A binder for this site on the secretion system C-terminal sorting domain-containing protein from Hymenobacter faced a chemically mixed surface. Arginines and acidic residues lay among aliphatic side chains, along strands and loops with exposed backbone. The problem was to accommodate both kinds of charge while covering the nonpolar patches between them.

Target sequence: METAKPSSDALKITLDTNPITKRLSVRTDSAGPTRVEINDADGRPVLTRDLITGNRAAVLDVSRLPTGQYIVQCSSGTRKGAKRLMLE

Starting antibody Fv: VH: EVQLVESGGGVVQPGGSLRLSCVASGFTLSNYYMNWVRQAPGKGLEWVAFVSDDGKYKYYAESVRGRFTISRDDSKNTVFLQMDSLRPEDTAIYYCAKRPPEEEPFETDNVLDHWGQGTLVTVSS VL: QSALTQPASVSGSPGQSITISCTGTTSDIGRLAQVSWYQQHPGKAPKAIIFDNDKRPSGISNRFSGSKFGNTASLTISGLQAEDEADYYCAAEAKLMQWLFGGGTKVTVL

Modelled complex:
Amino acid sequence: METAKPSSDALKITLDTNPITKRLSVRTDSAGPTRVEINDADGRPVLTRDLITGNRAAVLDVSRLPTGQYIVQCSSGTRKGAKRLMLE
Amino acid sequence: EVQLVESGGGVVQPGGSLRLSCVASGFTLSNYYMNWVRQAPGKGLEWVAFVSDDGKYKYYAESVRGRFTISRDDSKNTVFLQMDSLRPEDTAIYYCAKRPPEEEPFETDNVLDHWGQGTLVTVSS
Amino acid sequence: QSALTQPASVSGSPGQSITISCTGTTSDIGRLAQVSWYQQHPGKAPKAIIFDNDKRPSGISNRFSGSKFGNTASLTISGLQAEDEADYYCAAEAKLMQWLFGGGTKVTVL
């Protein structure tokens, strides 16, 4: 039995978009409190949500985000992960 | 109709204890994160405590950590705030407040969309 | 940490527009994406009037609008009316699941 290291161990992030509803589904391999940040190309946060995912995805309304490249960053405890997102 | 009703406030001496209750109606508490927010007389709002929907995760303002305990009993649709080692600066109206429900597909908004009427706690000699 | 900074008071005449600022540090507001605003009449509980910087909950007049640029969020009340006389608070989840409120602004309608 080992504790997770405080380190660069990446959270695994799964993204799925619905182009009709303009919703983004975010799933991580964390069961605990998680901050989800969507950042623009310059690294500025444009959407932040705090949630406890467990075994379900968080669903975010991204209809107000312009077409373009984004980075979805998730943090849970000391674990962090990031994944690219192209909208439209 | 969604309602939150706080109770259990009163007058206590410094060092005393009180337990506040927040009874929810018009919705099932077990699906919601819950918060306590207080307001000292003539002052602004100060967040106090958070409890997750399953009760496993709790956060506290630094000013109350180690003295206050948030809990929930979903079978009674009730959230509690146990306040120990009370100080005069804890004198305030205490509100419970909730975030909006997740919807289909699950959405989580960062807002306290419903608040109770508050219950007054006075800590004085 | 310290409260978000709001002016202590703002006043206006009926029909005018007023704007309330809410300023934080880069770590409070500049790095956070969303701010919410709450209205509180005397003796009453706070009521959410703006979330996600500029969205209105159902039932909130379109006279209330919000914006955020850099480290500052703003609430604008257009067509000022007597019932708008109240205290107004901005808020952000500065830490995970933890709220930070502004000091509050008293709006007076002259």
């Amino acid at each position: 039995m080992e504790t997770a290291k405080p380190s660069s161990d990446a959270l695994k992030i799964t993204l799925d978009t619905n182009p009709i509803t303009k919703r983004l589904s975010v799933r991580t391999d964390s069961a605990g409190p998680t901050r989800v940040e969507i950042n623009d190309a310059d690294g500025r946060p444009v959407l932040t949500r705090d949630l406890i995912t467990g075994n379900r995805a968080a669903v975010l309304d991204v209809s107000r985000l312009p077409t373009g490249q984004y980075i979805v960053q998730c943090s849970s405890g000391t674990r962090k992960g990031a994944k690219r997102l192209m909208l439209e | 109709e969604v309602q939150l009703v706080e109770s259990g406030g009163g007058v206590v001496q410094p060092g005393g204890s009180l337990r506040l209750s927040c009874v929810a109606s018009g919705f099932t508490l077990s699906n919601y994160y819950m918060n306590w927010v207080r307001q000292a007389p003539g002052k602004g709002l100060e967040w106090v405590a958070f409890v997750s929907d399953d009760g496993k995760y709790k956060y506290y303002a630094e000013s109350v950590r180690g003295r206050f305990t948030i809990s929930r009993d979903d079978s009674k649709n009730t959230v509690f705030l146990q306040m120990d080692s009370l100080r005069p600066e804890d004198t305030a109206i205490y509100y419970c407040a909730k975030r909006p429900p997740e919807e289909e597909p699950f959405e989580t908004d960062n807002v306290l969309d419903h608040w109770g009427q508050g219950t007054l706690v006075t800590v004085s000699s | 940490q310290s409260a978000l900074t709001q002016p202590a008071s703002v006043s206006g005449s009926p029909g005018q527009s007023i704007t309330i600022s809410c300023t934080g540090t880069t770590s409070d507001i500049g790095r956070l994406a969303q701010v919410s605003w709450y209205q509180q009449h005397p003796g009453k509980a706070p009521k959410a009037i703006i979330f996600d910087n500029d969205k209105r909950p159902s039932g909130i007049s379109n006279r209330f609008s919000g914006s955020k640029f850099g480290n500052t969020a703003s609430l604008t009340i257009s067509g000022l009316q007597a019932e708008d006389e109240a205290d107004y608070y901005c808020a952000a989840e500065a830490k995970l699941m933890q709220w930070l409120f502004g000091g509050g602004t008293k709006v007076t309608v002259l």

Binder residues are marked HC (heavy chain) or LC (light chain) and numbered sequentially along each chain; unmarked residues belong to the target. All structures and binding effects were computed, and only experiment could confirm them.

## Round 1: HC R99H, HC E102M, LC R31M, LC E93S

Predicted affinity after these substitutions stood far below that of the starting design. In CDR-H3, HC R99 had hydrogen-bonded to the D50 backbone and HC E102 had grazed R56. LC R31 had lain near E37, and LC E93 near R35 and D50. The variant, stripped of these charges, gave no reliable complex, and no single cause could be assigned.

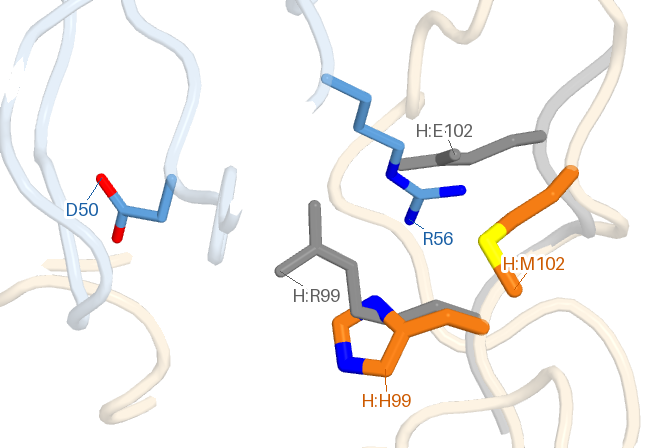
HC R99H and HC E102M are laid onto the earlier pose near D50 and R56, with old side chains gray, new ones orange and target residues blue. These views use one predicted model apiece and draw its polar contacts as dashes; some don't hold up in repeat predictions, and the text doesn't count them.

## Round 2: LC D52N

Relative to the working design, LC D52N was predicted to bind far worse. This CDR-L2 aspartate had formed a salt bridge with R49, and without it no dependable pose emerged. Asparagine preserves the size but removes the charge, suggesting that R49 needed an anionic partner here.

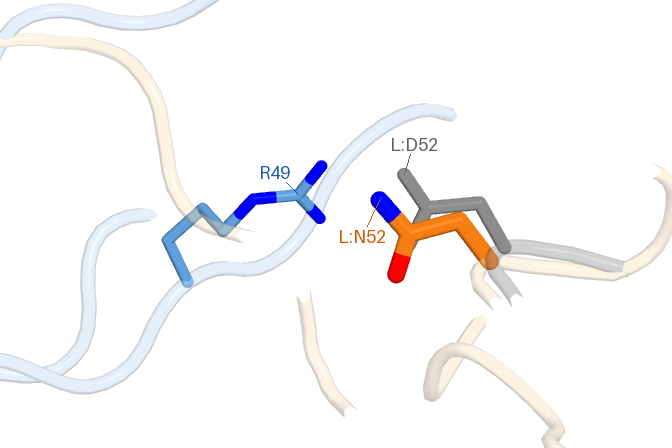
LC D52N is laid onto the earlier pose beside R49.

## Round 3: LC G30H, LC E93L

With this pair introduced, the predicted verdict was a large improvement, and both were kept. In CDR-L3, LC E93 had placed a carboxylate near acidic D50. Leucine packed against D50 instead and preserved the backbone hydrogen bond to R35. LC H30 in CDR-L1 merely brushed P45, as glycine had. Relief of repulsion was plausible, although neither substitution was tested alone.

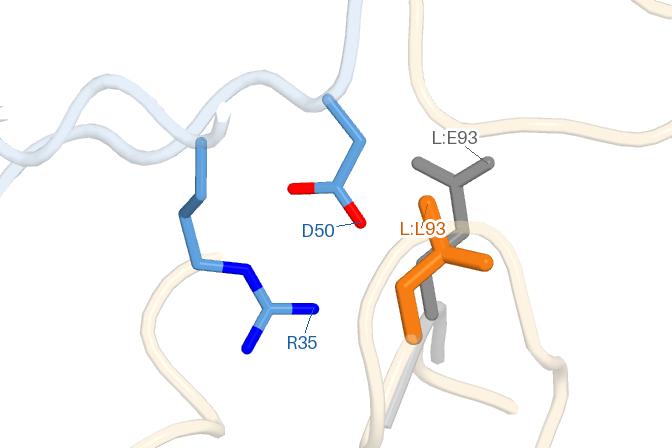
LC E93L is shown with R35 and D50.

## Round 4: LC K95H, LC M97Y

This CDR-L3 variant was modelled as a far weaker binder than the working design. The backbones of LC K95 and LC M97 had bonded to R35 and D50, respectively, and the methionine had rested on D50, L51 and I52. The new rings may have disturbed this fit, but no trustworthy pose was available to show how.

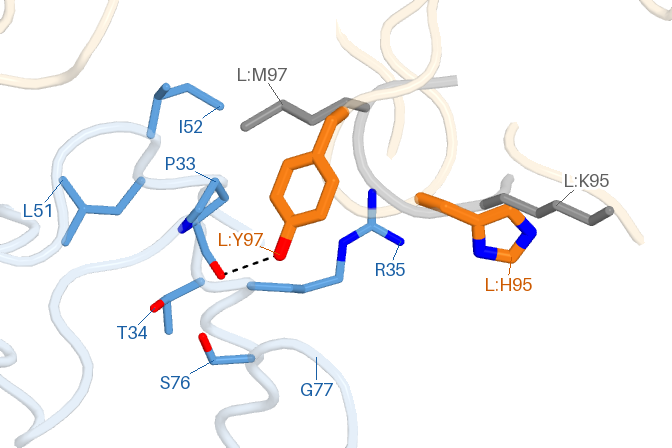
LC K95H and LC M97Y are shown with P33, T34, R35, L51 and I52.

## Round 5: HC Y57D, LC A94I

Computed affinity after these substitutions fell far below that of the working design. HC Y57 in CDR-H2 had covered G32, P33 and I52, whereas aspartate reached only P33. LC M97 also shifted from I52 toward P33. Since LC I94 retained the backbone bond to R35, the lost aromatic cover was the likelier cause.

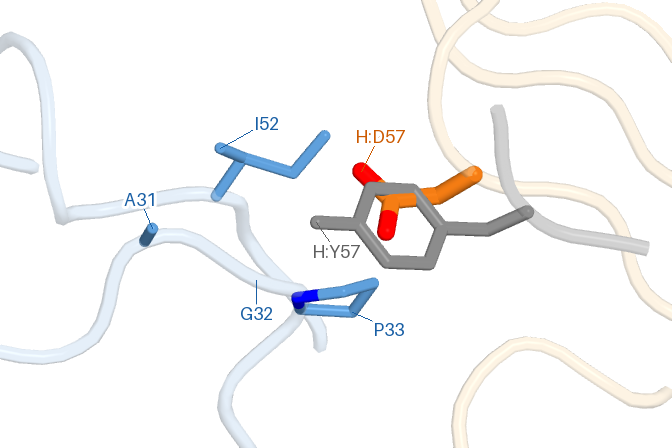
HC Y57D is shown with A31, G32, P33 and I52.

## Round 6: HC Y33E

Relative to the working design, HC Y33E was predicted to bind worse. The CDR-H1 tyrosine had packed against L51 and I52 and hydrogen-bonded to the I52 backbone. Glutamate kept only the I52 packing. A carboxylate cannot donate that bond and probably suited the aliphatic patch poorly.

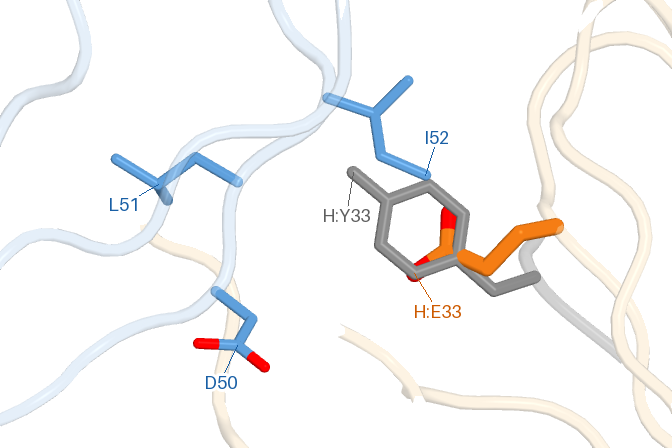
HC Y33E is shown with D50, L51 and I52.

## Round 7: LC L93W

The predicted verdict on LC L93W was a large impairment. Tryptophan lay against R49 and D50 but lost the backbone bond to R35. HC N110 also lost its R49 and D50 contacts, and HC Y57 left G32. The indole seemed too bulky for the space leucine had filled.

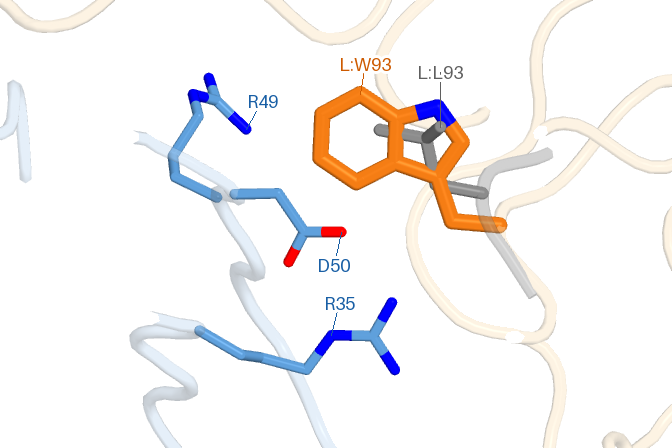
LC L93W is shown with R35, R49 and D50.

## Round 8: HC S52Y, HC N110R, LC A33M, LC D52G

This variant was expected to be a far weaker binder than the working design. Larger residues replaced HC S52 near I52, LC A33 on P45, and HC N110, which had bonded to the T48 and D50 backbone. No credible pose resulted. Losing the LC D52 salt bridge might have sufficed, and an arginine beside R49 may have added repulsion.

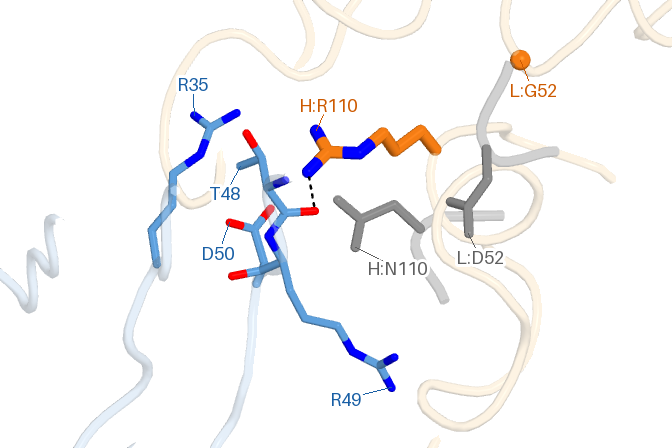
HC N110R and LC D52G are shown with R35, T48, R49 and D50.

## Round 9: HC F106T

Predicted affinity after HC F106T rose above that of the working design, and the substitution was retained. The CDR-H3 phenylalanine had only skimmed A58 and V59; threonine lay just as lightly along V59, L60 and D61. LC Q34 gained a bond to the T48 backbone, but HC N110 lost contacts and HC E107 approached like-charged D61. These mixed changes did not clearly explain the gain.

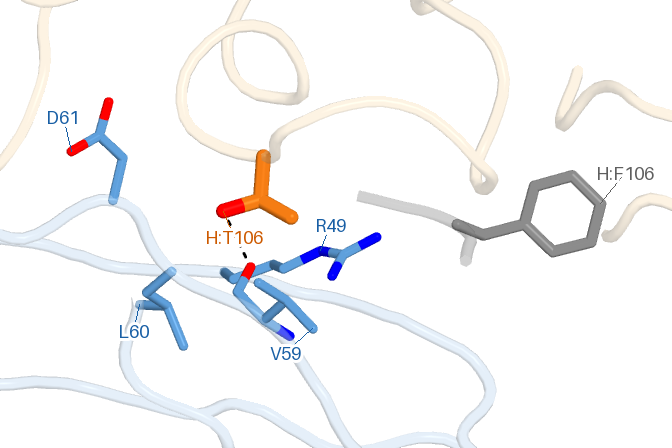
HC F106T is shown near R49, V59, L60 and D61, with the old binder laid onto the new pose.

## Round 10: HC E107D, HC D109P, LC I29V, LC A33V

Relative to the working design, this combination was predicted to bind better, and it was carried forward whole. HC D107, though still near acidic D61, bonded to its backbone, packed on L60 and D61, and formed a salt bridge with R49. That apparently compensated for the bridge surrendered by HC D109P. In CDR-L1, LC V33 extended alanine's packing on P45 and L47 to V46 and T48, while LC V29 made no lasting contact. Individual contributions remained unresolved.

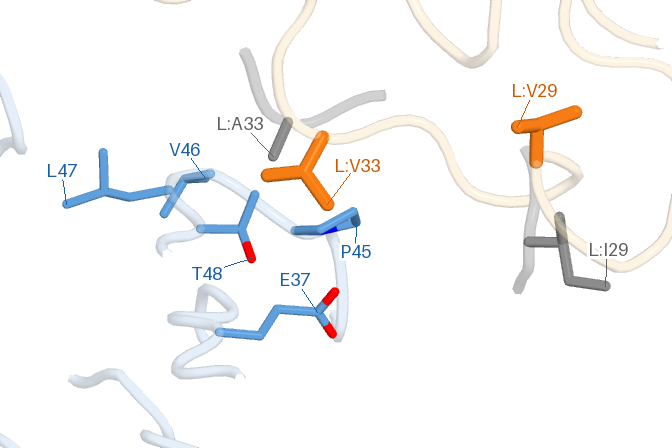
LC A33V and LC I29V are shown with E37, P45, V46, L47 and T48.

## Round 11: HC P109I, LC L96F

With these substitutions, the computed verdict was a large impairment. HC position 109 stayed at the fringe of R49. In CDR-L3, LC F96 gave up leucine's packing on R35 and reached I52, while HC Y57 and HC R99 lost their bonds to the A31 and D50 backbone. Either the ring or the loss of proline's rigidity could have displaced the loops.

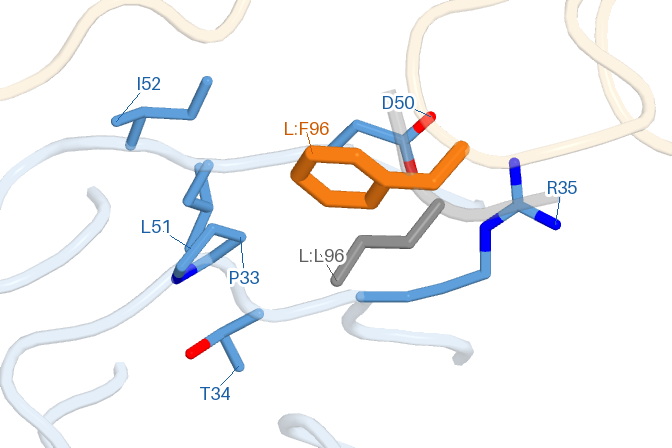
LC L96F is shown with P33, T34, R35, D50, L51 and I52.

## Round 12: HC P105Y, LC A94W

This variant was modelled as roughly equivalent to the working design and was not adopted. HC Y105 remained marginal, near R23 and now V59. LC W94 bonded to R35 through its backbone, as alanine had. Both rings were presumably tolerated because neither side chain was central to the interface.

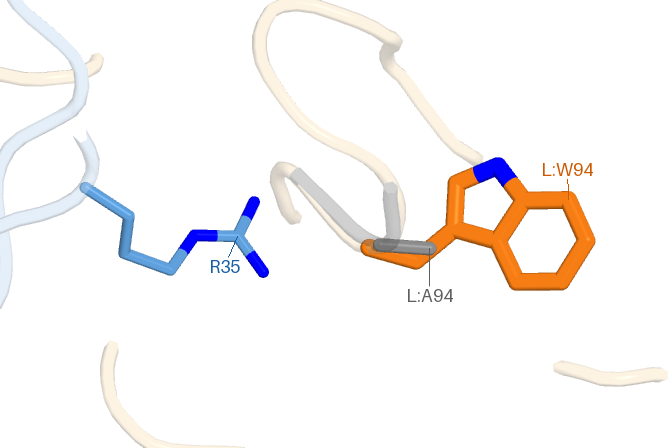
LC A94W is shown with R35.

## Round 13: LC M97F

Predicted affinity after LC M97F stood about level with that of the working design, so methionine stayed. Phenylalanine kept the backbone bond to D50 and the packing on P33, D50 and L51, and added I52. Losing the bonds from HC Y57 to A31 and LC L93 to R35 may have offset this. A ring was evidently admissible here.

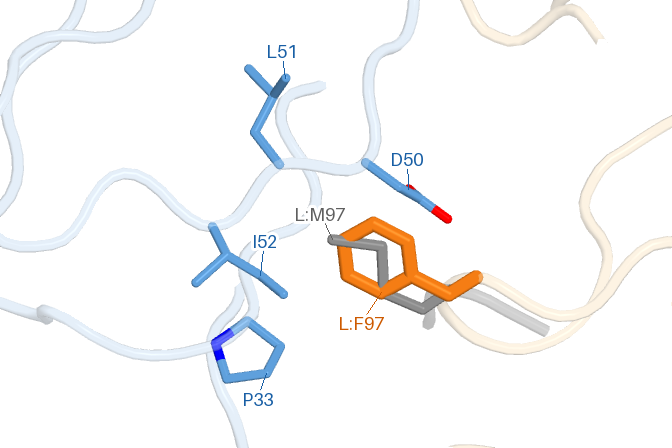
LC M97F is shown with P33, D50, L51 and I52.

## Round 14: HC Y33E, HC D53K, HC N110G, LC D52A

Relative to the working design, this set was expected to bind far worse. HC E33, HC G110 and LC A52 all disengaged, forfeiting bonds to the T48, D50 and I52 backbone and a salt bridge to R49. In CDR-H2, HC K53 replaced an acid near R56 with a like charge. Each change was a plausible liability.

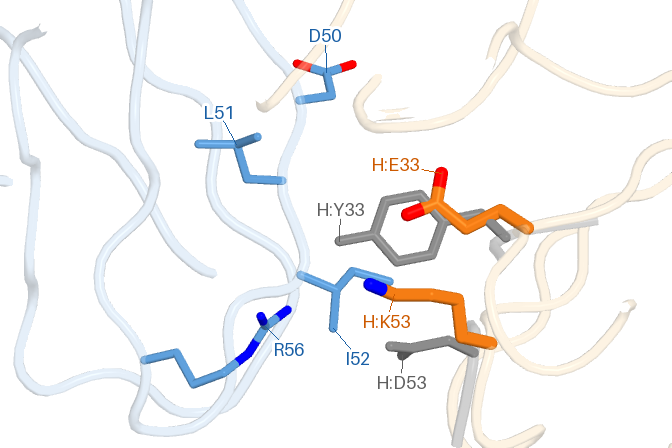
HC Y33E and HC D53K are shown with D50, L51, I52 and R56.

## Round 15: HC Y33V, HC D107E, LC K55P, LC L96V

The predicted verdict on these substitutions was impairment. HC V33 touched I52 without tyrosine's hydrogen bond. The longer HC E107 lost both the R49 salt bridge and the bond to the D61 backbone, and LC V96 no longer reached T34. In CDR-L2, LC P55 removed a positive charge near R49 and R64 but also the packing on R64. Any relief of repulsion was apparently outweighed.

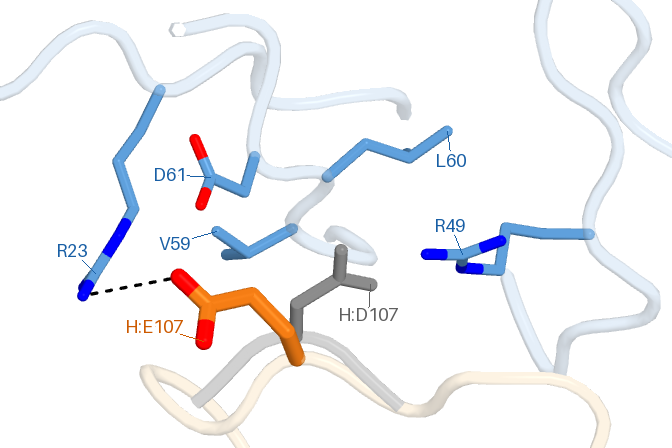
HC D107E is shown with R23, R49, V59, L60 and D61.

## What the target favored

The best design was that of round 10, predicted to bind far better than the start. It carried HC F106T, HC E107D, HC D109P, LC I29V, LC G30H, LC A33V and LC E93L.

Final sequence: VH: EVQLVESGGGVVQPGGSLRLSCVASGFTLSNYYMNWVRQAPGKGLEWVAFVSDDGKYKYYAESVRGRFTISRDDSKNTVFLQMDSLRPEDTAIYYCAKRPPEEEPTDTPNVLDHWGQGTLVTVSS VL: QSALTQPASVSGSPGQSITISCTGTTSDVHRLVQVSWYQQHPGKAPKAIIFDNDKRPSGISNRFSGSKFGNTASLTISGLQAEDEADYYCAALAKLMQWLFGGGTKVTVL

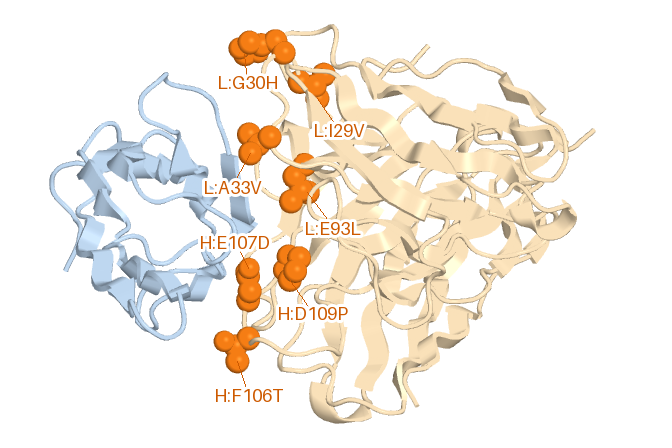
The whole final complex is shown with the target pale blue, the binder pale orange and the side chains that differ from the start as orange spheres.

The predictions favored short carboxylates around R49, most clearly at LC D52 and probably at HC D107. They favored hydrogen-bond donors facing the target backbone from T48 to I52, supplied by HC Y33, HC R99, HC N110 and LC Q34. Nonpolar cover came from HC Y57 over G32 and P33, LC V33 over P45 to T48, and leucines at LC 93 and 96, with methionine or phenylalanine at LC 97. Threonine was preferred to phenylalanine at HC 106, while HC 105 and LC 94 tolerated bulk without evident benefit.

The predictions argued against neutralizing LC D52, replacing the contacting tyrosines with acids, or putting tryptophan at LC 93. On less direct evidence, they also disfavored an acid facing D50 and a base facing R49 from HC 110 or R56 from HC 53.